# Designing a minibinder against a DinB-like protein

A loop histidine sits at the centre of this site on a DinB-like domain-containing protein from Bacillaceae, offering both a ring to pack against and nitrogens for hydrogen bonding.

Target sequence: MWRENVKTIRNELIDSFHEAREDELNEKPASGGWSIAQVVLHLAGAETRFMELALRSATETMEKGEKVDLTVFDDPGHKMIAPIDPPDEHRTFDELIESLHASRQLTERLESSYTSEELEQKTMDHHRFGIMPIEQVFELLGRHEKRHIRQTHRIKEQITRP

Starting minibinder, 75 residues: QEPLDPKLKRKAVASLIKHYKILYKLGNLSEEAEKLYKAADKIAIKLESVKTNKDLEKIYKEAKSIFEKAIKAAQ

All structures and effects on binding here are a prediction model's best guesses, not measurements.

That histidine is the target's His127. The binder's first helix meets it with Val13, and the second with Asp41, Ile45 and Glu48. The second helix also runs along another target loop, from Lys79 to Asp85. Each variant changes the current lead, meaning the best binder design so far.

## Around the central histidine

Do Val13→Met, Tyr24→Phe and Ile45→Phe improve predicted binding over the starting design?

Result: Yes, predicted binding goes up. The longer Met13 keeps target Asp125 and His127 and also reaches His126. Phe24, lacking a hydroxyl, loses the hydrogen bond to target Asp75 but lies against His78 and Arg128. Phe45 covers target Arg49 and His127 while leaving Pro83. Binder Arg10 also gains bonds to target Thr123 and Asp125. No single change can take the credit, and all three carry forward.

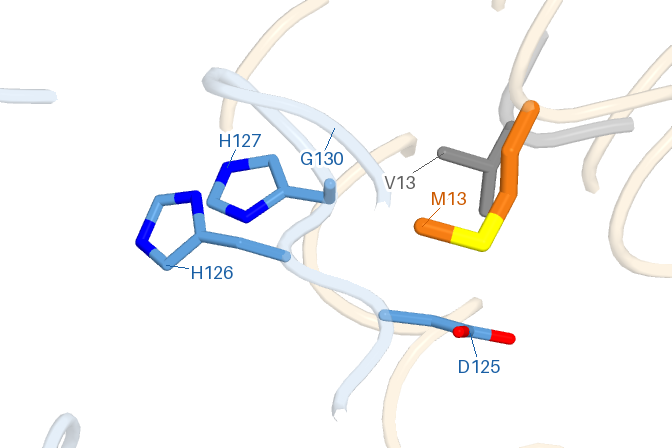
Val13→Met beside target Asp125, His126 and His127, with the old side chain gray, the new one orange and target residues blue. Each close-up shows one of several predicted models, with close polar atoms joined by dashes; some don't hold up in repeat predictions, and the text doesn't count them.

Are Phe24→Tyr, Ala44→Leu and Phe45→Asp expected to leave binding better or worse?

Result: Far worse, and the model cannot place the binder reliably. Tyr24 merely restores the starting residue, so suspicion falls on the second helix. Asp45 replaces a ring that rests on target Arg49 and His127 with a small charged group, and Leu44 may crowd that histidine.

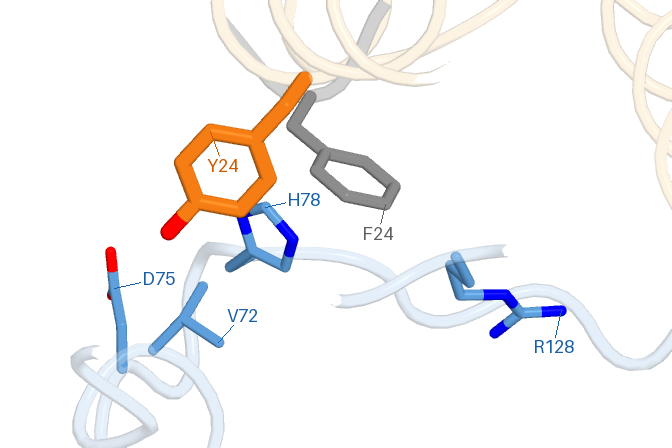
Phe24→Tyr, overlaid on the earlier pose, near target Asp75, His78 and Arg128.

Which is predicted to bind more strongly, the current lead or a variant with Lys9→Ala, Met13→Lys and Ala44→Ser?

Result: The lead, by a wide predicted margin. The variant has no dependable bound arrangement. Lys9 and Ala44 only graze the target, so the likelier cause is putting a charge where Met13 nestles against target Asp125, His126 and His127.

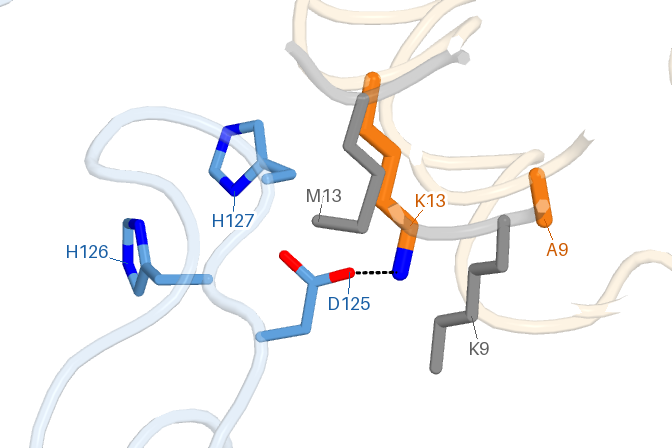
Met13→Lys and Lys9→Ala near target Asp125, His126 and His127.

## The flanking strands and loop

In which direction do Arg10→Asn, Tyr20→Glu and Lys38→Leu shift predicted affinity?

Result: Downward; modelled affinity drops sharply, and the docking becomes uncertain. Asn10 is probably too short to replace arginine against target Thr123, Asp125 and Ile131. Glu20 removes a ring from target His127 and Arg128, while Leu38 alters a contact with target Ile81. Their effects cannot be separated.

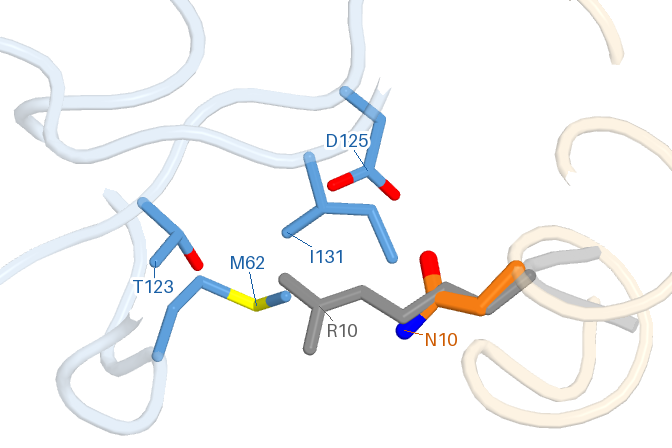
Arg10→Asn, overlaid on the earlier pose, near target Thr123, Asp125 and Ile131.

Do Tyr37→Gln, Lys38→Arg and Phe45→Glu make for better predicted binding?

Result: No, predicted binding is much worse, with no convincing complex. Two second-helix rings become polar side chains, one facing target Ile81 and the other target Arg49 and His127. Lost packing plausibly outweighs any attraction between the new glutamate and that arginine.

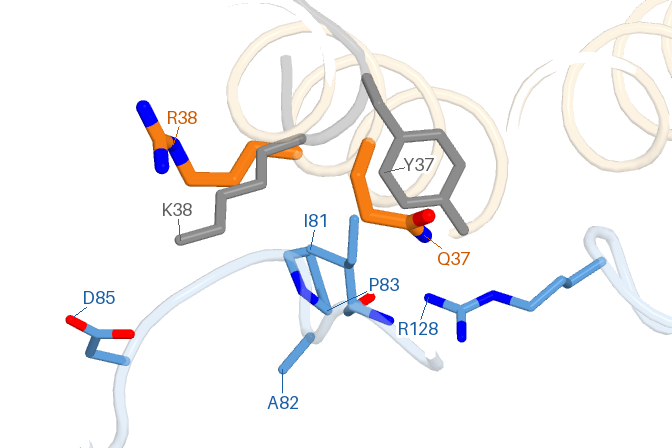
Tyr37→Gln and Lys38→Arg, overlaid on the earlier pose, near target Ile81, Asp85 and Arg128.

With Arg10→Ala, Ala44→Ser and Phe45→Met, is modelled binding better or worse?

Result: Much worse in the model, which finds no clear placement. Alanine cannot supply Arg10's hydrogen bond to target Thr123 or its salt bridge to target Asp125. Exchanging the flat Phe45 for a flexible chain may add to the loss.

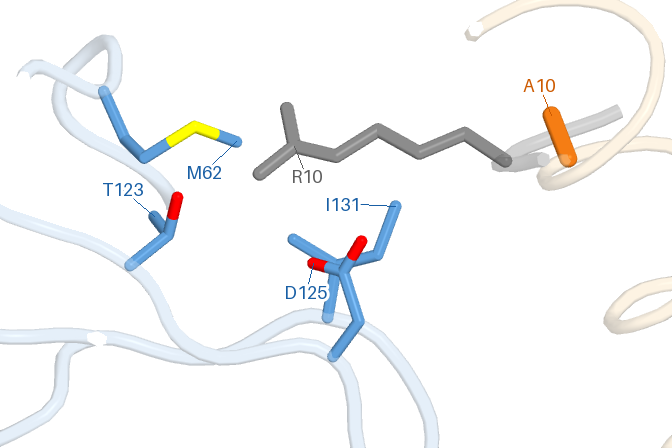
Arg10→Ala, overlaid on the earlier pose, near target Thr123, Asp125 and Ile131.

How does Arg10→Trp alone rank against the current lead?

Result: The lead is predicted to bind far more strongly. This change by itself leaves the binder without a reliable position. Tryptophan offers ample surface for target Ile131 but no positive charge for target Asp125, suggesting that bulk cannot replace arginine's charge and flexible reach.

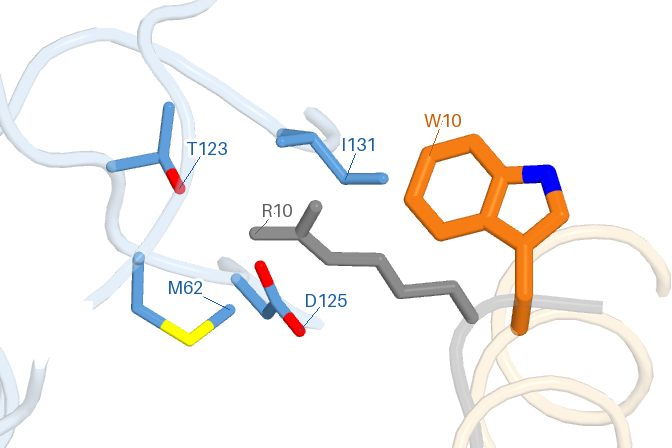
Arg10→Trp, overlaid on the earlier pose, near target Thr123, Asp125 and Ile131.

## Along the binder's second helix

Which way do Phe24→Gln, Asp41→Phe and Lys42→Met move predicted affinity?

Result: Steeply downward, and the computed complex is unreliable. In the lead, Asp41 hydrogen-bonds to target His127 and pairs with target Arg128, and phenylalanine can do neither. Removing the Phe24 ring may also hurt, whereas Lys42 has little contact to lose.

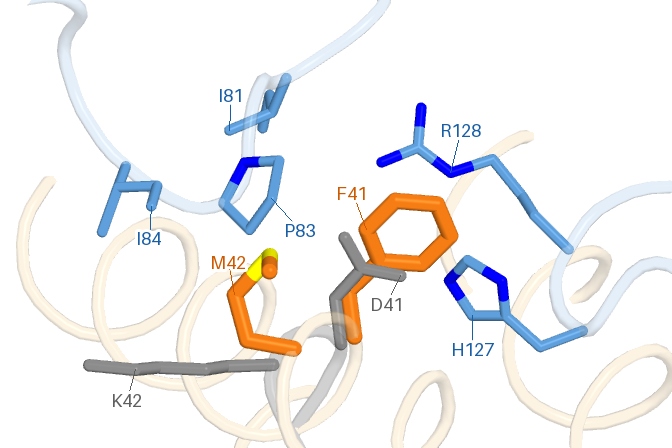
Asp41→Phe and Lys42→Met, overlaid on the earlier pose, near target Pro83, His127 and Arg128.

Does Tyr37→Leu improve predicted binding?

Result: Yes, binding is expected to rise, and Leu37 carries forward. Like tyrosine, it touches target Ile81, and a compact aliphatic group may fit that neighbour more comfortably. Elsewhere, binder Arg10 gains a salt bridge to target Glu63 and binder Ile17 meets target His127 and Arg128, although binder Asp41 loses its salt bridge. The benefit may therefore come partly from the interface resettling.

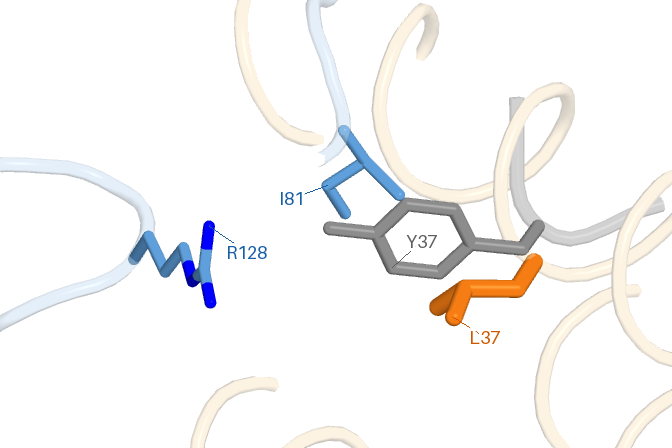
Tyr37→Leu near target Ile81 and Arg128.

Does Asp41→Glu leave predicted binding better or worse than in the current lead?

Result: Far worse by prediction, despite the unchanged charge. Asp41 touches target Ile81 and hydrogen-bonds to target His127. Glutamate, one carbon longer, gives up both for a salt bridge to target Arg128. The short acid's fit to the histidine seems to matter more than charge pairing.

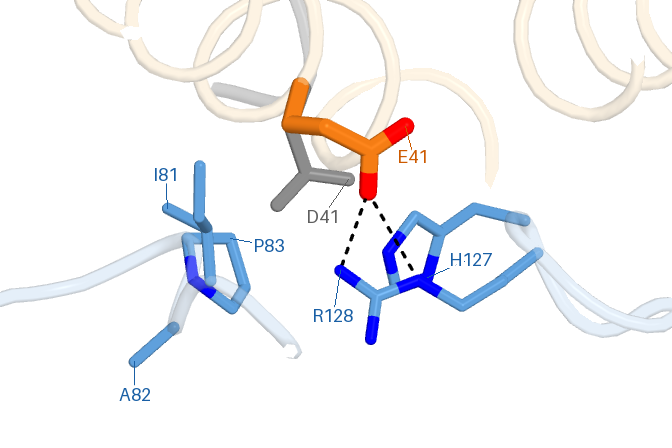
Asp41→Glu near target Ile81, His127 and Arg128.

Which should bind more strongly, the current lead or a variant with Ser15→Glu, Glu34→Gln and Leu37→Phe?

Result: The lead is predicted to be stronger. Neutral Gln34 loses the salt bridge to target Lys79 and hardly reaches it. Phe37 still meets target Ile81, and binder position 15 has no lasting contact either way. The lost charge, the return of a ring at position 37, or both could be responsible.

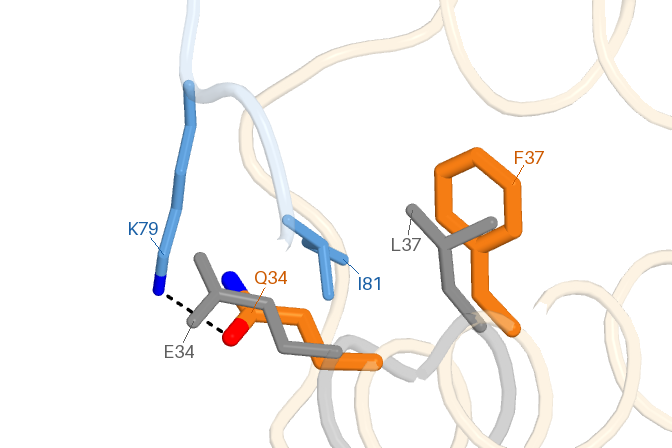
Glu34→Gln and Leu37→Phe near target Lys79 and Ile81.

In which direction does Lys35→Ala shift predicted affinity?

Result: Neither; modelled affinity stays about the same, and the lead keeps Lys35. Neither side chain engages the target consistently, which probably explains the tolerance.

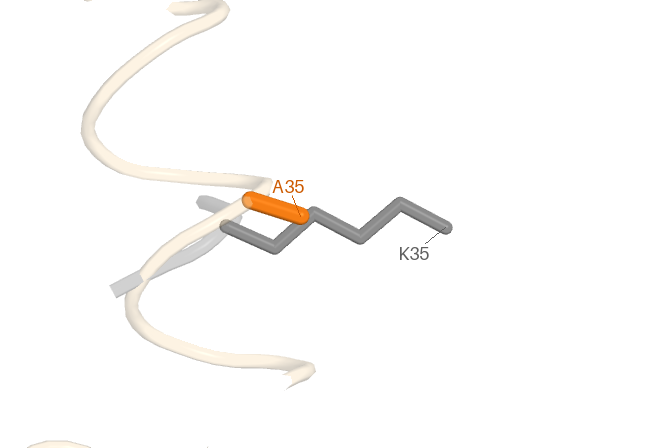
Lys35→Ala, with no target residue close enough to draw.

## Across both contact helices

Do Arg10→Ala, Ala44→Val and Phe45→Leu improve predicted binding?

Result: No, predicted binding is far weaker, and no trustworthy complex emerges. Ala10 removes the side chain that bridges to target Glu63 and Asp125, which may be explanation enough. Val44 adds bulk and Leu45 removes a ring beside target His127, with unknown individual effects.

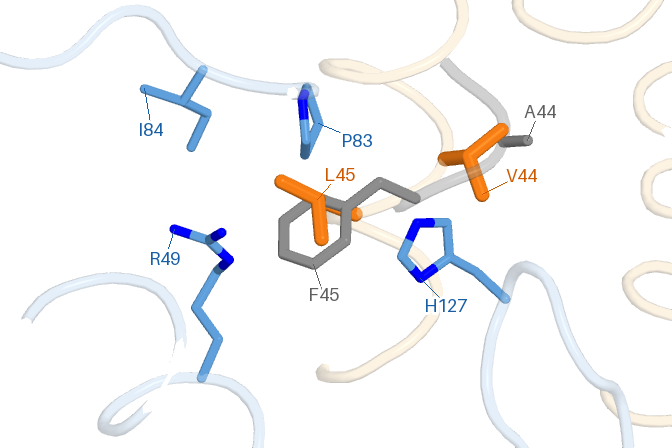
Phe45→Leu and Ala44→Val near target Arg49, Pro83 and His127.

Is binding expected to be better or worse with Phe24→Leu, Glu34→Phe and Glu48→Lys?

Result: Far worse in the prediction, with the binder's position unresolved. Glu48 hydrogen-bonds to both the backbone and side chain of target His127 and leans on target Leu53. Reversing its charge probably breaks that grip and may repel target Arg56. Phe34 also cannot form the salt bridge to target Lys79.

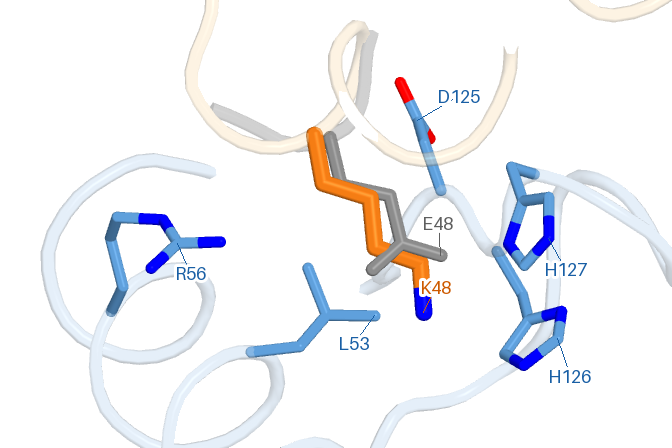
Glu48→Lys, overlaid on the earlier pose, near target Leu53, Arg56 and His127.

How does a variant with Ile17→Arg, Lys42→Phe and Glu57→Lys rank against the current lead?

Result: The variant is predicted to be stronger and becomes the lead. Arg17 retains isoleucine's contacts with target His127 and Arg128, and adds a salt bridge to Asp125, a hydrogen bond to the His126 backbone and packing against Gly130. Binder Arg10 meanwhile releases target Thr123 and Asp125. Phe42 rests on target Ile84, whereas lysine only brushes target Pro83. Lys57, in the third helix, makes no stable contact. Arg17 and Phe42 are plausible contributors, but neither is tested alone.

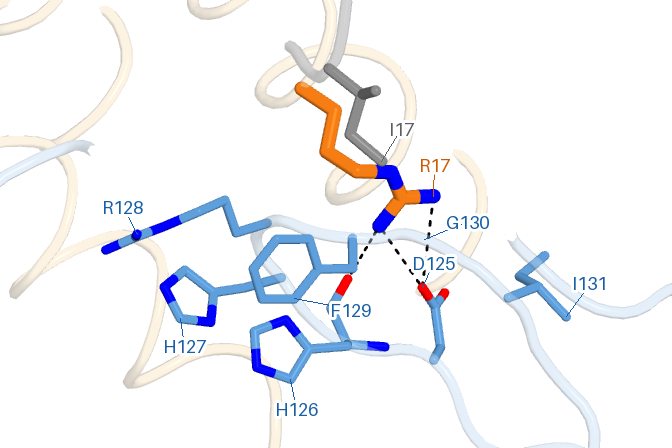
Ile17→Arg near target Asp125, His126, His127, Arg128 and Gly130.

Which way do Arg10→His, Met13→Thr and Ser49→Glu move predicted affinity?

Result: Downward; computed affinity falls greatly, and the binding arrangement is unclear. Histidine is shorter than arginine and mostly neutral, so it is unlikely to keep the salt bridge to target Glu63. Thr13 offers less reach toward target Asp125 and His127. Ser49 only skims target Arg56, so its contacts explain little.

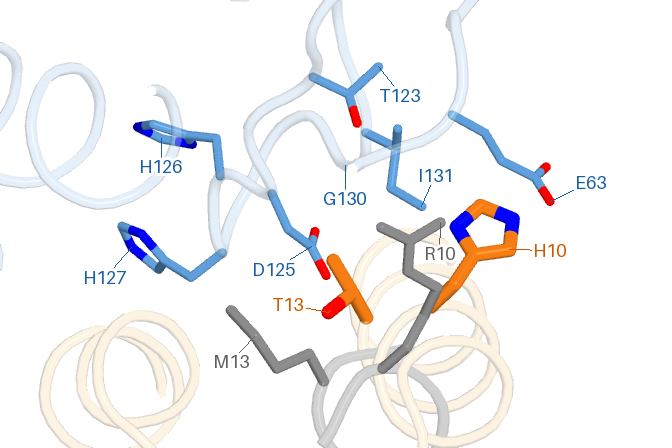
Arg10→His and Met13→Thr near target Glu63, Asp125, His127 and Ile131.

## The whole interface

The best design overall combines Val13→Met, Ile17→Arg, Tyr24→Phe, Tyr37→Leu, Lys42→Phe, Ile45→Phe and Glu57→Lys. It is predicted to bind far better than the starting design, and its interface is modelled with confidence.

Final sequence: QEPLDPKLKRKAMASLRKHYKILFKLGNLSEEAEKLLKAADFIAFKLESVKTNKDLKKIYKEAKSIFEKAIKAAQ

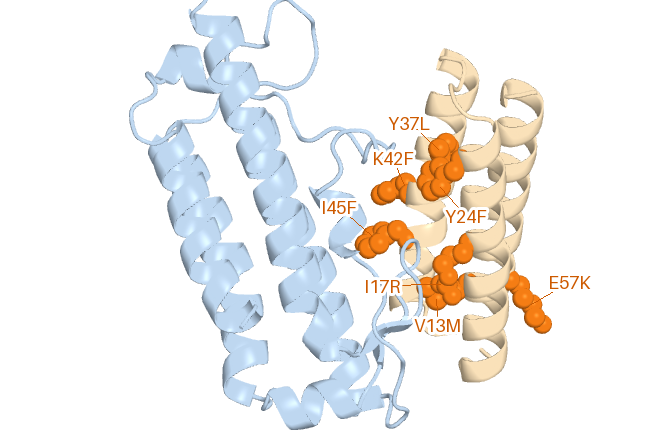
The final complex, with the target pale blue, the binder pale orange and side chains that differ from the start as orange spheres.

The predictions favor a binder that surrounds target His127. Binder Asp41 and Glu48 supply the hydrogen bonds, while Met13 and Phe45 supply hydrophobic packing. On the first helix, long positive side chains suit the target's acids, with Arg10 reaching target Glu63 and Arg17 reaching target Asp125. The target's other loop takes nonpolar surfaces: binder Tyr20, Phe24 and Leu37 gather around its Ile81, and binder Phe42 covers its Ile84.

Single changes give the firmest guidance, favoring leucine over tyrosine at binder position 37, aspartate over glutamate at 41 and arginine over tryptophan at 10. Combined changes argue more tentatively against short side chains at 10, polar ones at 13, acids at 20 or 45 and a positive charge at 48.